Reading a minibinder interface, mutation by mutation

The starting design is a 66-residue minibinder that lays its third helix across the target, a pyridoxamine 5'-phosphate oxidase N-terminal domain-containing protein from the Terrabacteria group.

Starting design: SDFNKEILTVPEAAKLFSDHVRANPDLSDKEIGEVIELLYSKLKNGYQRLFAFQPMSDFLEDYRDN

Target: MVAIDTSTDFGKRLLERLHDEEIVWLVTVNRHGVPQPSPVWFHWEQDEVLIFSQPNAPKVRNIATNPAVALHLNSSPHGDDIAILTGTAEVADDAPKVDQVDAFVRKYERGLRSLGMAPEEMAASYSATIRVTIEHVRGW

Predicted structure:
Amino acid sequence: MVAIDTSTDFGKRLLERLHDEEIVWLVTVNRHGVPQPSPVWFHWEQDEVLIFSQPNAPKVRNIATNPAVALHLNSSPHGDDIAILTGTAEVADDAPKVDQVDAFVRKYERGLRSLGMAPEEMAASYSATIRVTIEHVRGW
Amino acid sequence: SDFNKEILTVPEAAKLFSDHVRANPDLSDKEIGEVIELLYSKLKNGYQRLFAFQPMSDFLEDYRDN
Repeated sequence: MVAIDTSTDFGKRLLERLHDEEIVWLVTVNRHGVPQPSPVWFHWEQDEVLIFSQPNAPKVRNIATNPAVALHLNSSPHGDDIAILTGTAEVADDAPKVDQVDAFVRKYERGLRSLGMAPEEMAASYSATIRVTIEHVRGW
Repeated sequence: SDFNKEILTVPEAAKLFSDHVRANPDLSDKEIGEVIELLYSKLKNGYQRLFAFQPMSDFLEDYRDN
């Protein structure tokens, strides 16, 4: 587990980006040792990231076999705004579902409306909650 | 085929993709990419494309793994 160091400009900005930016890239490793990046919606809280997935998705199976994961945000087109977070993932039966995380629903309100998907509908379909515990952070 | 529809929902696009790939096992990576581009053109915006991409990509990972 790691706290983001808010004494640095990078750490202050990273916290803003984790609250504001909609997409993170989740990288899992499949049974053949091949990294598999996926762009996903996410909820950041303290030293954790919650990702809501369909239960049959390969990312769910991948983390069951190898829990080591990476997350990264999009850089600028010129390679600024680099943020890489590494840690350990699990499917957390004790974690809240989509419609129980008010901050997530508020953050993605426009996206949910565009998809025609109520929070309860997303919770039913994306019922596997992946919890990532962040262990290391780097970037600029 | 349902590829003739001008506008698709996310579930429709994902199902058309998986059905098409299963029905055409000899598609090259280029041809698969062309199908994705076509299906994306029938979705309203980036949110819908993202949520269609996830099951399409998941299907490909599983399909190629078998």

Early in that helix, the binder's Tyr47, Leu50, Phe51 and Phe53 cover a largely hydrophobic patch that includes target Pro39, Trp41 and Leu115. Beside them, binder Asn45 and Gln48 hydrogen-bond to target Ser114. Farther along, the binder's acidic Asp58, Glu61, Asp62 and Asp65 face a basic region containing target Arg31, Lys59 and Arg61.

All structures and binding effects here are computed estimates, untested in the laboratory. Each step mutates the binder in the current lead, meaning the best design so far.

1. Problem: What do K30A and P55Q do to affinity? Lys30 has no stable target contact, and Pro55 only grazes target Gln54. Solution: They raise predicted affinity, and both enter the current lead. Gln55 rests against target Gln54 and hydrogen-bonds to target Tyr126, while binder Leu50 gains contact with target Ile23. Ala30 stays off the interface, so the likelier contributor is glutamine, which offers a polar group and suits a helix better than proline.

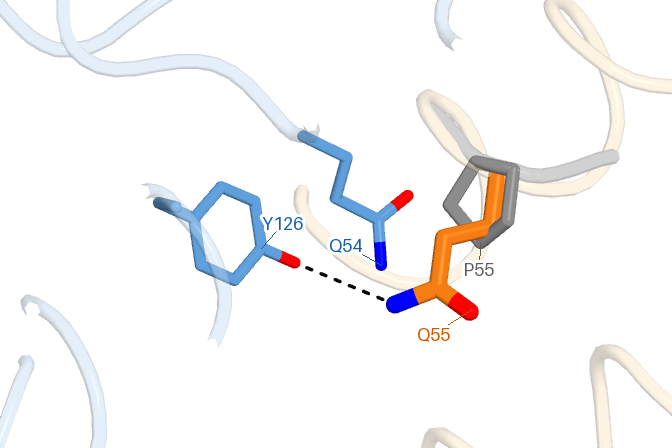
P55Q beside target Gln54 and Tyr126, with the old side chain gray, the new one orange and target residues blue. Throughout, dashed lines are the polar contacts of just the one model drawn; only those that persist from model to model count as bonds in the text.

2. Problem: Is K44V a help, a hindrance or neither? Lys44 sits in a binder loop without lasting target contact. Solution: Neither, by prediction, and the current lead stands. Valine does not engage the target either, which probably explains the indifference.

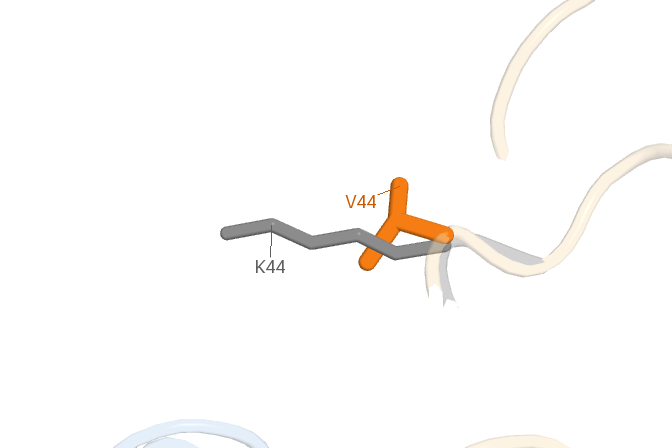
K44V, with no target residue near enough to draw.

3. Problem: In what direction, if any, do N45K and D65N move binding? Asn45, in the loop, hydrogen-bonds to target Ser114. Asp65, near the binder's end, forms a salt bridge with target Arg31 and a hydrogen bond to target His32. Solution: Downward, in the model, so both are dropped. Lys45 loses its partner. Asn65 keeps a backbone hydrogen bond to Arg31 but gives up the salt bridge and merely leans on His32. Either loss could matter, as could the vanished hydrogen bond between binder Glu61 and target Asn62.

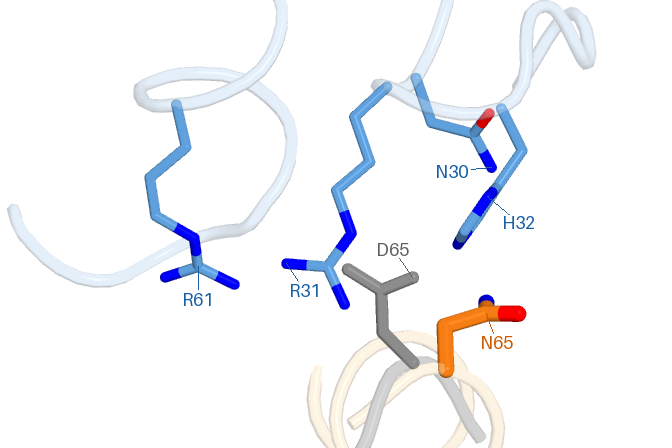
D65N among target Asn30, Arg31, His32 and Arg61.

4. Problem: Briefly, I36M with Y40R, and binding? Ile36 and Tyr40 lie in the binder's second helix, neither in regular contact with the target. Solution: The pair improves predicted binding and joins the current lead. Met36 and Arg40 also stay off the target, so the contacts do not explain the gain.

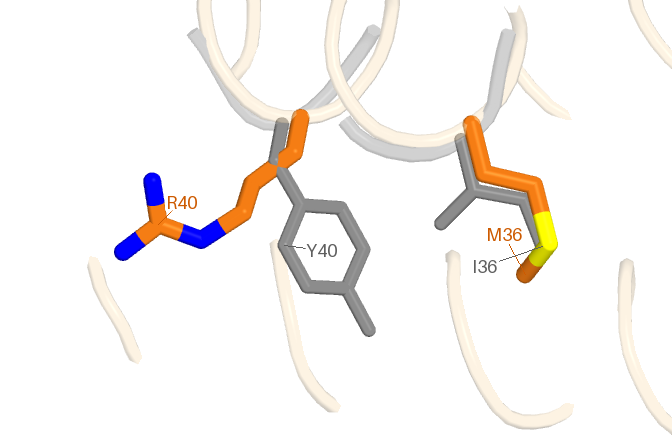
I36M and Y40R, with no target residue close enough to show.

5. Problem: Is F53R with D62I an upgrade over the current lead? In the third helix, Phe53 rests on target Pro39, while Asp62 touches target Pro58 and pairs with target Arg61. Solution: No, it is a large predicted downgrade and is discarded. The model cannot place this binder reliably, so there are no new contacts to read. One plausible cause is that charged arginine poorly replaces an aromatic ring against proline.

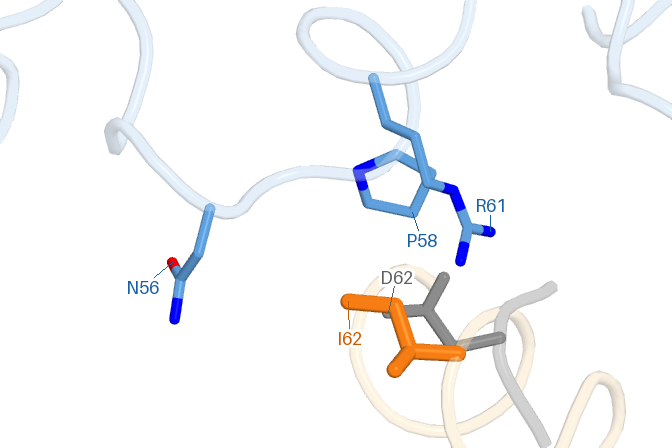
D62I near target Asn56, Pro58 and Arg61.

6. Problem: What do F51L and D65Q do to affinity? Phe51 nestles among target Trp41, Leu115, Met122 and Tyr126, and Asp65 engages target Arg31 and His32. Solution: They reduce predicted affinity, and neither is kept. Leu51 no longer reaches Trp41 or Met122, and neutral Gln65 loses the salt bridge and the hydrogen bond to His32. Leucine may underfill the pocket, although this step cannot separate the two effects.

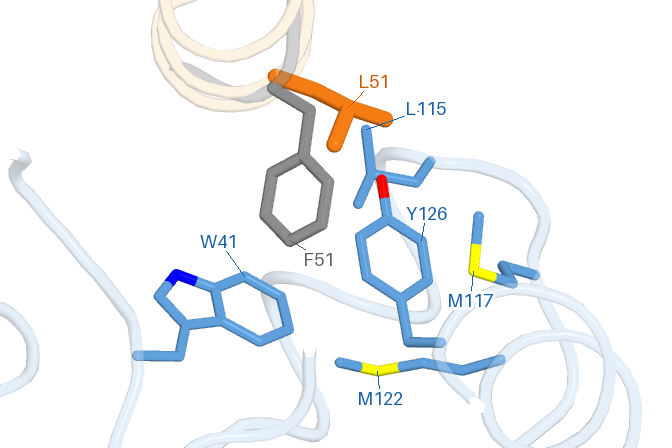
F51L among target Trp41, Leu115, Met117, Met122 and Tyr126.

7. Problem: What is your verdict on N45D: help, hindrance or neither? Asn45 hydrogen-bonds to target Ser114. Solution: A help, by prediction, and it becomes part of the current lead. Asp45 bonds to the same serine. Its carboxylate is about the size of the old amide but is a stronger hydrogen-bond acceptor, which may account for the gain.

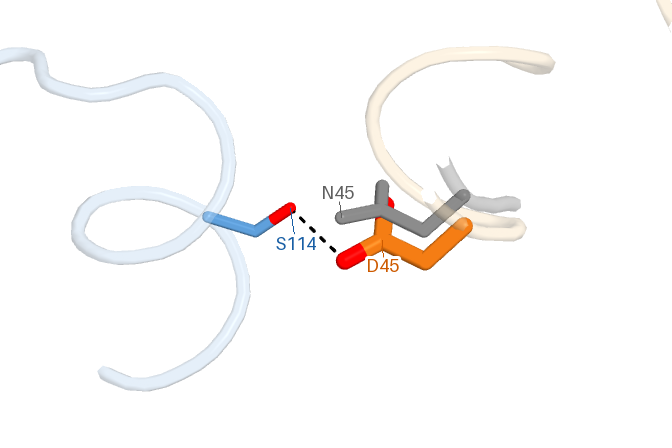
N45D beside target Ser114.

8. Problem: Which way, if any, do Y47K and D62E move binding? Tyr47 hydrogen-bonds to target Glu22 and lies against target Arg110, Gly111 and Ser114. Asp62 meets target Pro58 and Arg61. Solution: Sharply downward in the model, leaving the current lead in place. Glu62 preserves the aspartate's contacts, while Lys47 forms a salt bridge with Glu22 but loses Arg110. Suspicion falls on the lysine, since a new charge pair need not repay the loss of a broad aromatic surface.

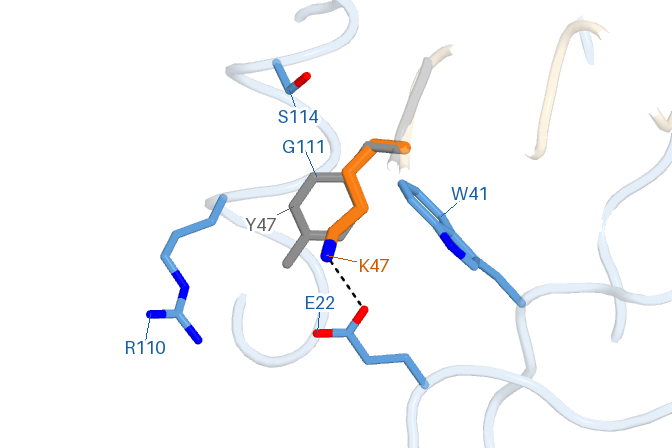
Y47K with target Glu22, Trp41, Arg110, Gly111 and Ser114.

9. Problem: In short, how do D45A and F53M affect binding? Asp45 bonds to target Ser114, and Phe53 covers target Pro39. Solution: They greatly impair predicted binding and are set aside. Neither new side chain holds on to the target. Other contacts shift, with binder Tyr47 gaining target Trp41 and Leu115 and binder Leu50 losing target Ile23. The gains apparently cannot make up for the missing hydrogen bond and ring.

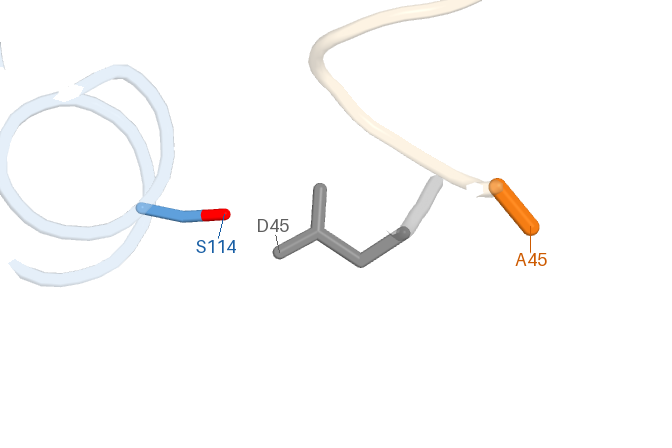
D45A beside target Ser114.

10. Problem: Is D62S an upgrade? Asp62 touches target Pro58 and forms a salt bridge with target Arg61. Solution: No, it is a predicted sideways move, and the current lead stays. Ser62 hydrogen-bonds to Arg61, and binder Asp65 settles against target Arg31. The salt bridge at position 62 seems dispensable, as often happens where water competes for the charges.

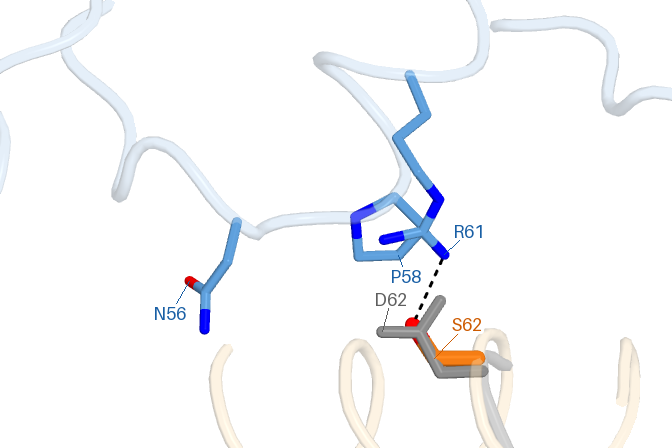
D62S near target Asn56, Pro58 and Arg61.

11. Problem: What happens to affinity with D45L and F51L? Asp45 bonds to target Ser114, and Phe51 fills the pocket lined by target Trp41, Leu115, Met122 and Tyr126. Solution: Predicted affinity falls steeply, so neither carries forward. Leu45 touches Ser114 without a hydrogen bond, and Leu51 retains only Leu115. Binder Gln48 and Asp65 also lose polar contacts, suggesting that weakening both sites unsettles the helix more widely.

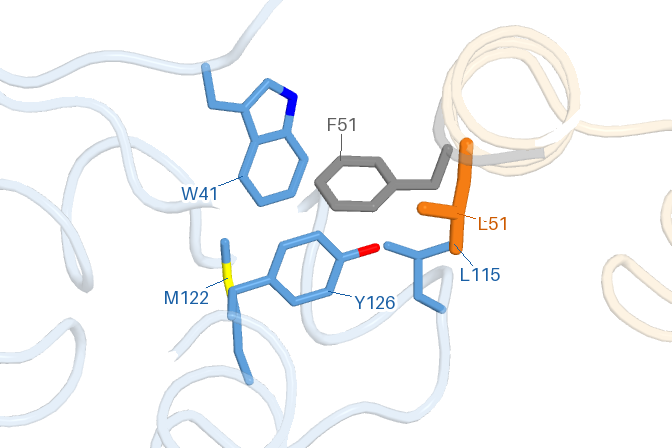
F51L among target Trp41, Leu115, Met122 and Tyr126.

12. Problem: Are Q55T and D62Y a help, a hindrance or neither? Gln55 hydrogen-bonds to target Tyr126, and Asp62 contacts target Pro58 and Arg61. Solution: A predicted hindrance, and the pair is dropped. Thr55 loses touch with the target, and Tyr62 only brushes the aspartate's partners. Since position 62 tolerates serine, the short, branched threonine is a reasonable suspect, though tyrosine's bulk may also cost something.

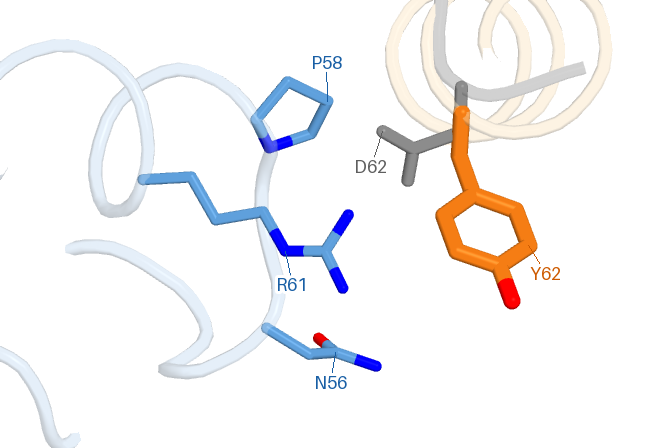
D62Y near target Asn56, Pro58 and Arg61.

13. Problem: In what direction, if any, does Y47Q move binding? Tyr47 bonds to target Glu22 and lies along target Arg110, Gly111 and Ser114. Solution: Downward, by prediction, so tyrosine stays. Gln47 hydrogen-bonds to target Glu22 and Trp41 but, like lysine, loses Arg110. This lone mutation suggests that the ring's packing is worth more than an added polar contact.

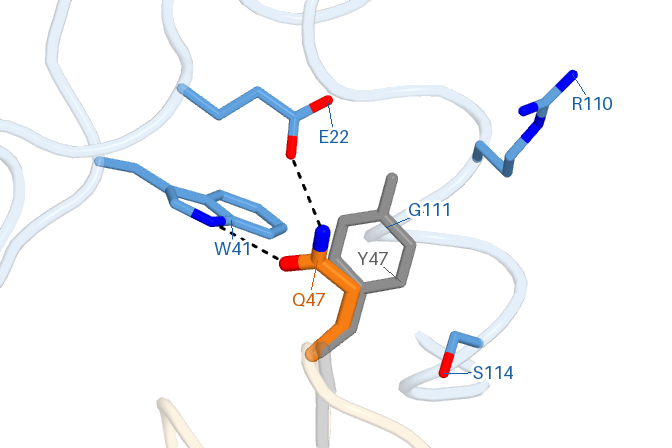
Y47Q with target Glu22, Trp41, Arg110, Gly111 and Ser114.

14. Problem: Briefly, F51L with F53Y, and binding? Phe51 occupies the hydrophobic pocket, and Phe53 sits on target Pro39. Solution: They severely impair modelled binding and are not kept. Tyr53 still meets Pro39, but Leu51 loses target Trp41 and Met122, and binder Gln55 loses its bond to target Tyr126. Every design with Leu51 fares worse, consistent with an underfilled pocket, though that mutation never appears alone.

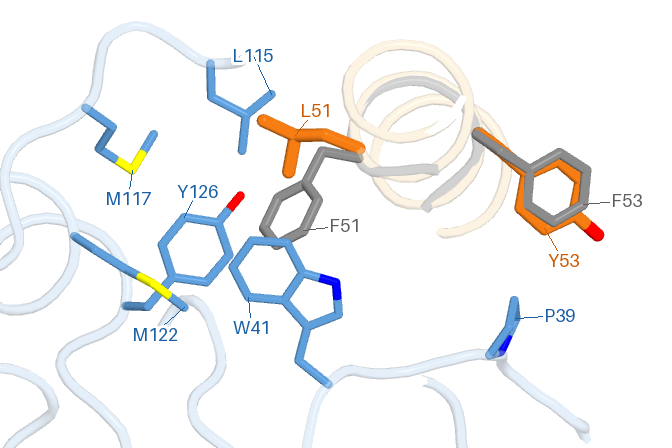
F51L and F53Y with target Pro39, Trp41, Leu115, Met117, Met122 and Tyr126.

15. Problem: Is D62L an upgrade over the current lead? Asp62 lies against target Pro58 and pairs with target Arg61. Solution: No, predicted binding moves sideways, and aspartate remains. Leu62 keeps the Pro58 contact while binder Asp65 takes up a salt bridge with Arg61, perhaps compensating. This tolerance for a hydrophobic residue makes F53R the likelier culprit in step 5.

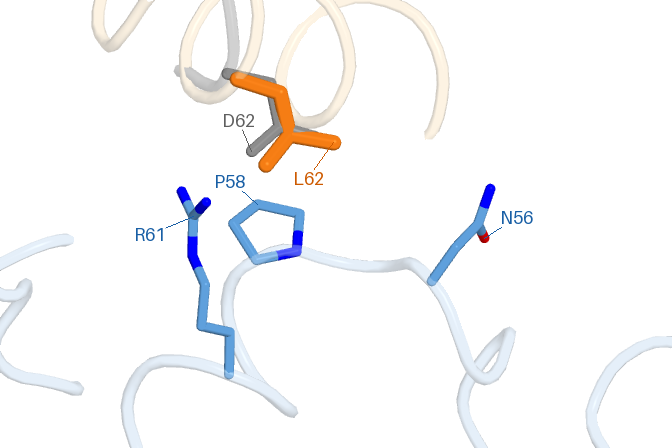
D62L near target Asn56, Pro58 and Arg61.

16. Problem: What does V10I do to affinity? Val10, in the binder's first helix, just skims target Leu115. Solution: It leaves predicted affinity about the same and is not adopted. Binder Tyr47 gains contact with target Trp41, but Ile10 remains at the fringe, probably too distant for an extra carbon to matter.

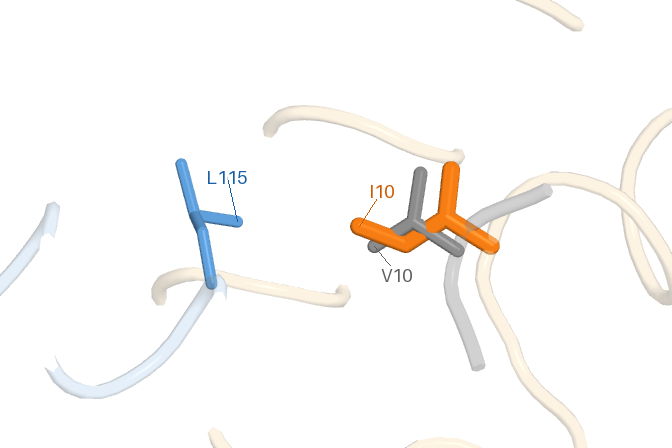
V10I near target Leu115.

17. Problem: Do E61L and D65Y help, hinder or do neither? Glu61 rests on target Gln36 and Pro58 and hydrogen-bonds to target Asn62. Asp65 engages target Arg31 and His32. Solution: Neither, really, according to the prediction, and the current lead holds. Leu61 keeps the packing without the hydrogen bond, and Tyr65 finds no stable partner. These polar contacts appear to add little, which points toward N45K and F51L as the main costs in steps 3 and 6.

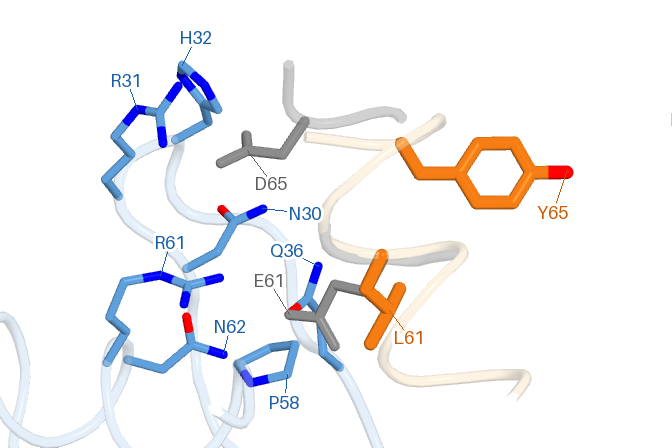
E61L and D65Y with target Asn30, Arg31, His32, Gln36, Pro58, Arg61 and Asn62.

The best design overall carries K30A, I36M, Y40R, N45D and P55Q. It is predicted to bind far better than the starting design, with a confidently modelled interface.

Final design: SDFNKEILTVPEAAKLFSDHVRANPDLSDAEIGEVMELLRSKLKDGYQRLFAFQQMSDFLEDYRDN

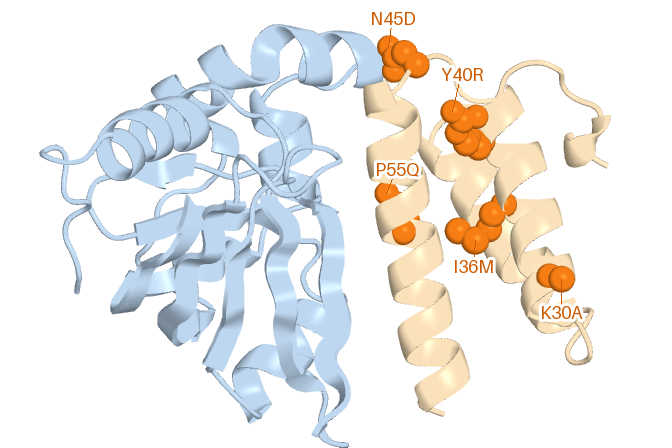
The final complex, with the target pale blue, the binder pale orange and side chains that differ from the start as orange spheres.

For this target, the predictions favor a helix with aromatic anchors near its beginning: Tyr47 against target Glu22 and Arg110, Phe51 in the pocket by target Trp41 and Met122, and Phe53 on target Pro39, with binder Leu50 packing alongside. The evidence is direct for Tyr47 and rests on paired mutations for the phenylalanines. Around this core, they favor aspartate at binder position 45 to accept a hydrogen bond from target Ser114, and probably a long polar side chain such as glutamine at 55 to reach target Tyr126. Binder Met36 and Arg40 are favored as a pair, for reasons the contacts leave open.

The acidic end of the helix looks more forgiving, accepting serine or leucine at 62, or leucine at 61 together with tyrosine at 65, though without predicted gain. The changes to avoid are trading the aromatic anchors for smaller, more flexible or charged side chains, removing the acceptor at 45 and, probably, shortening the side chain at 55.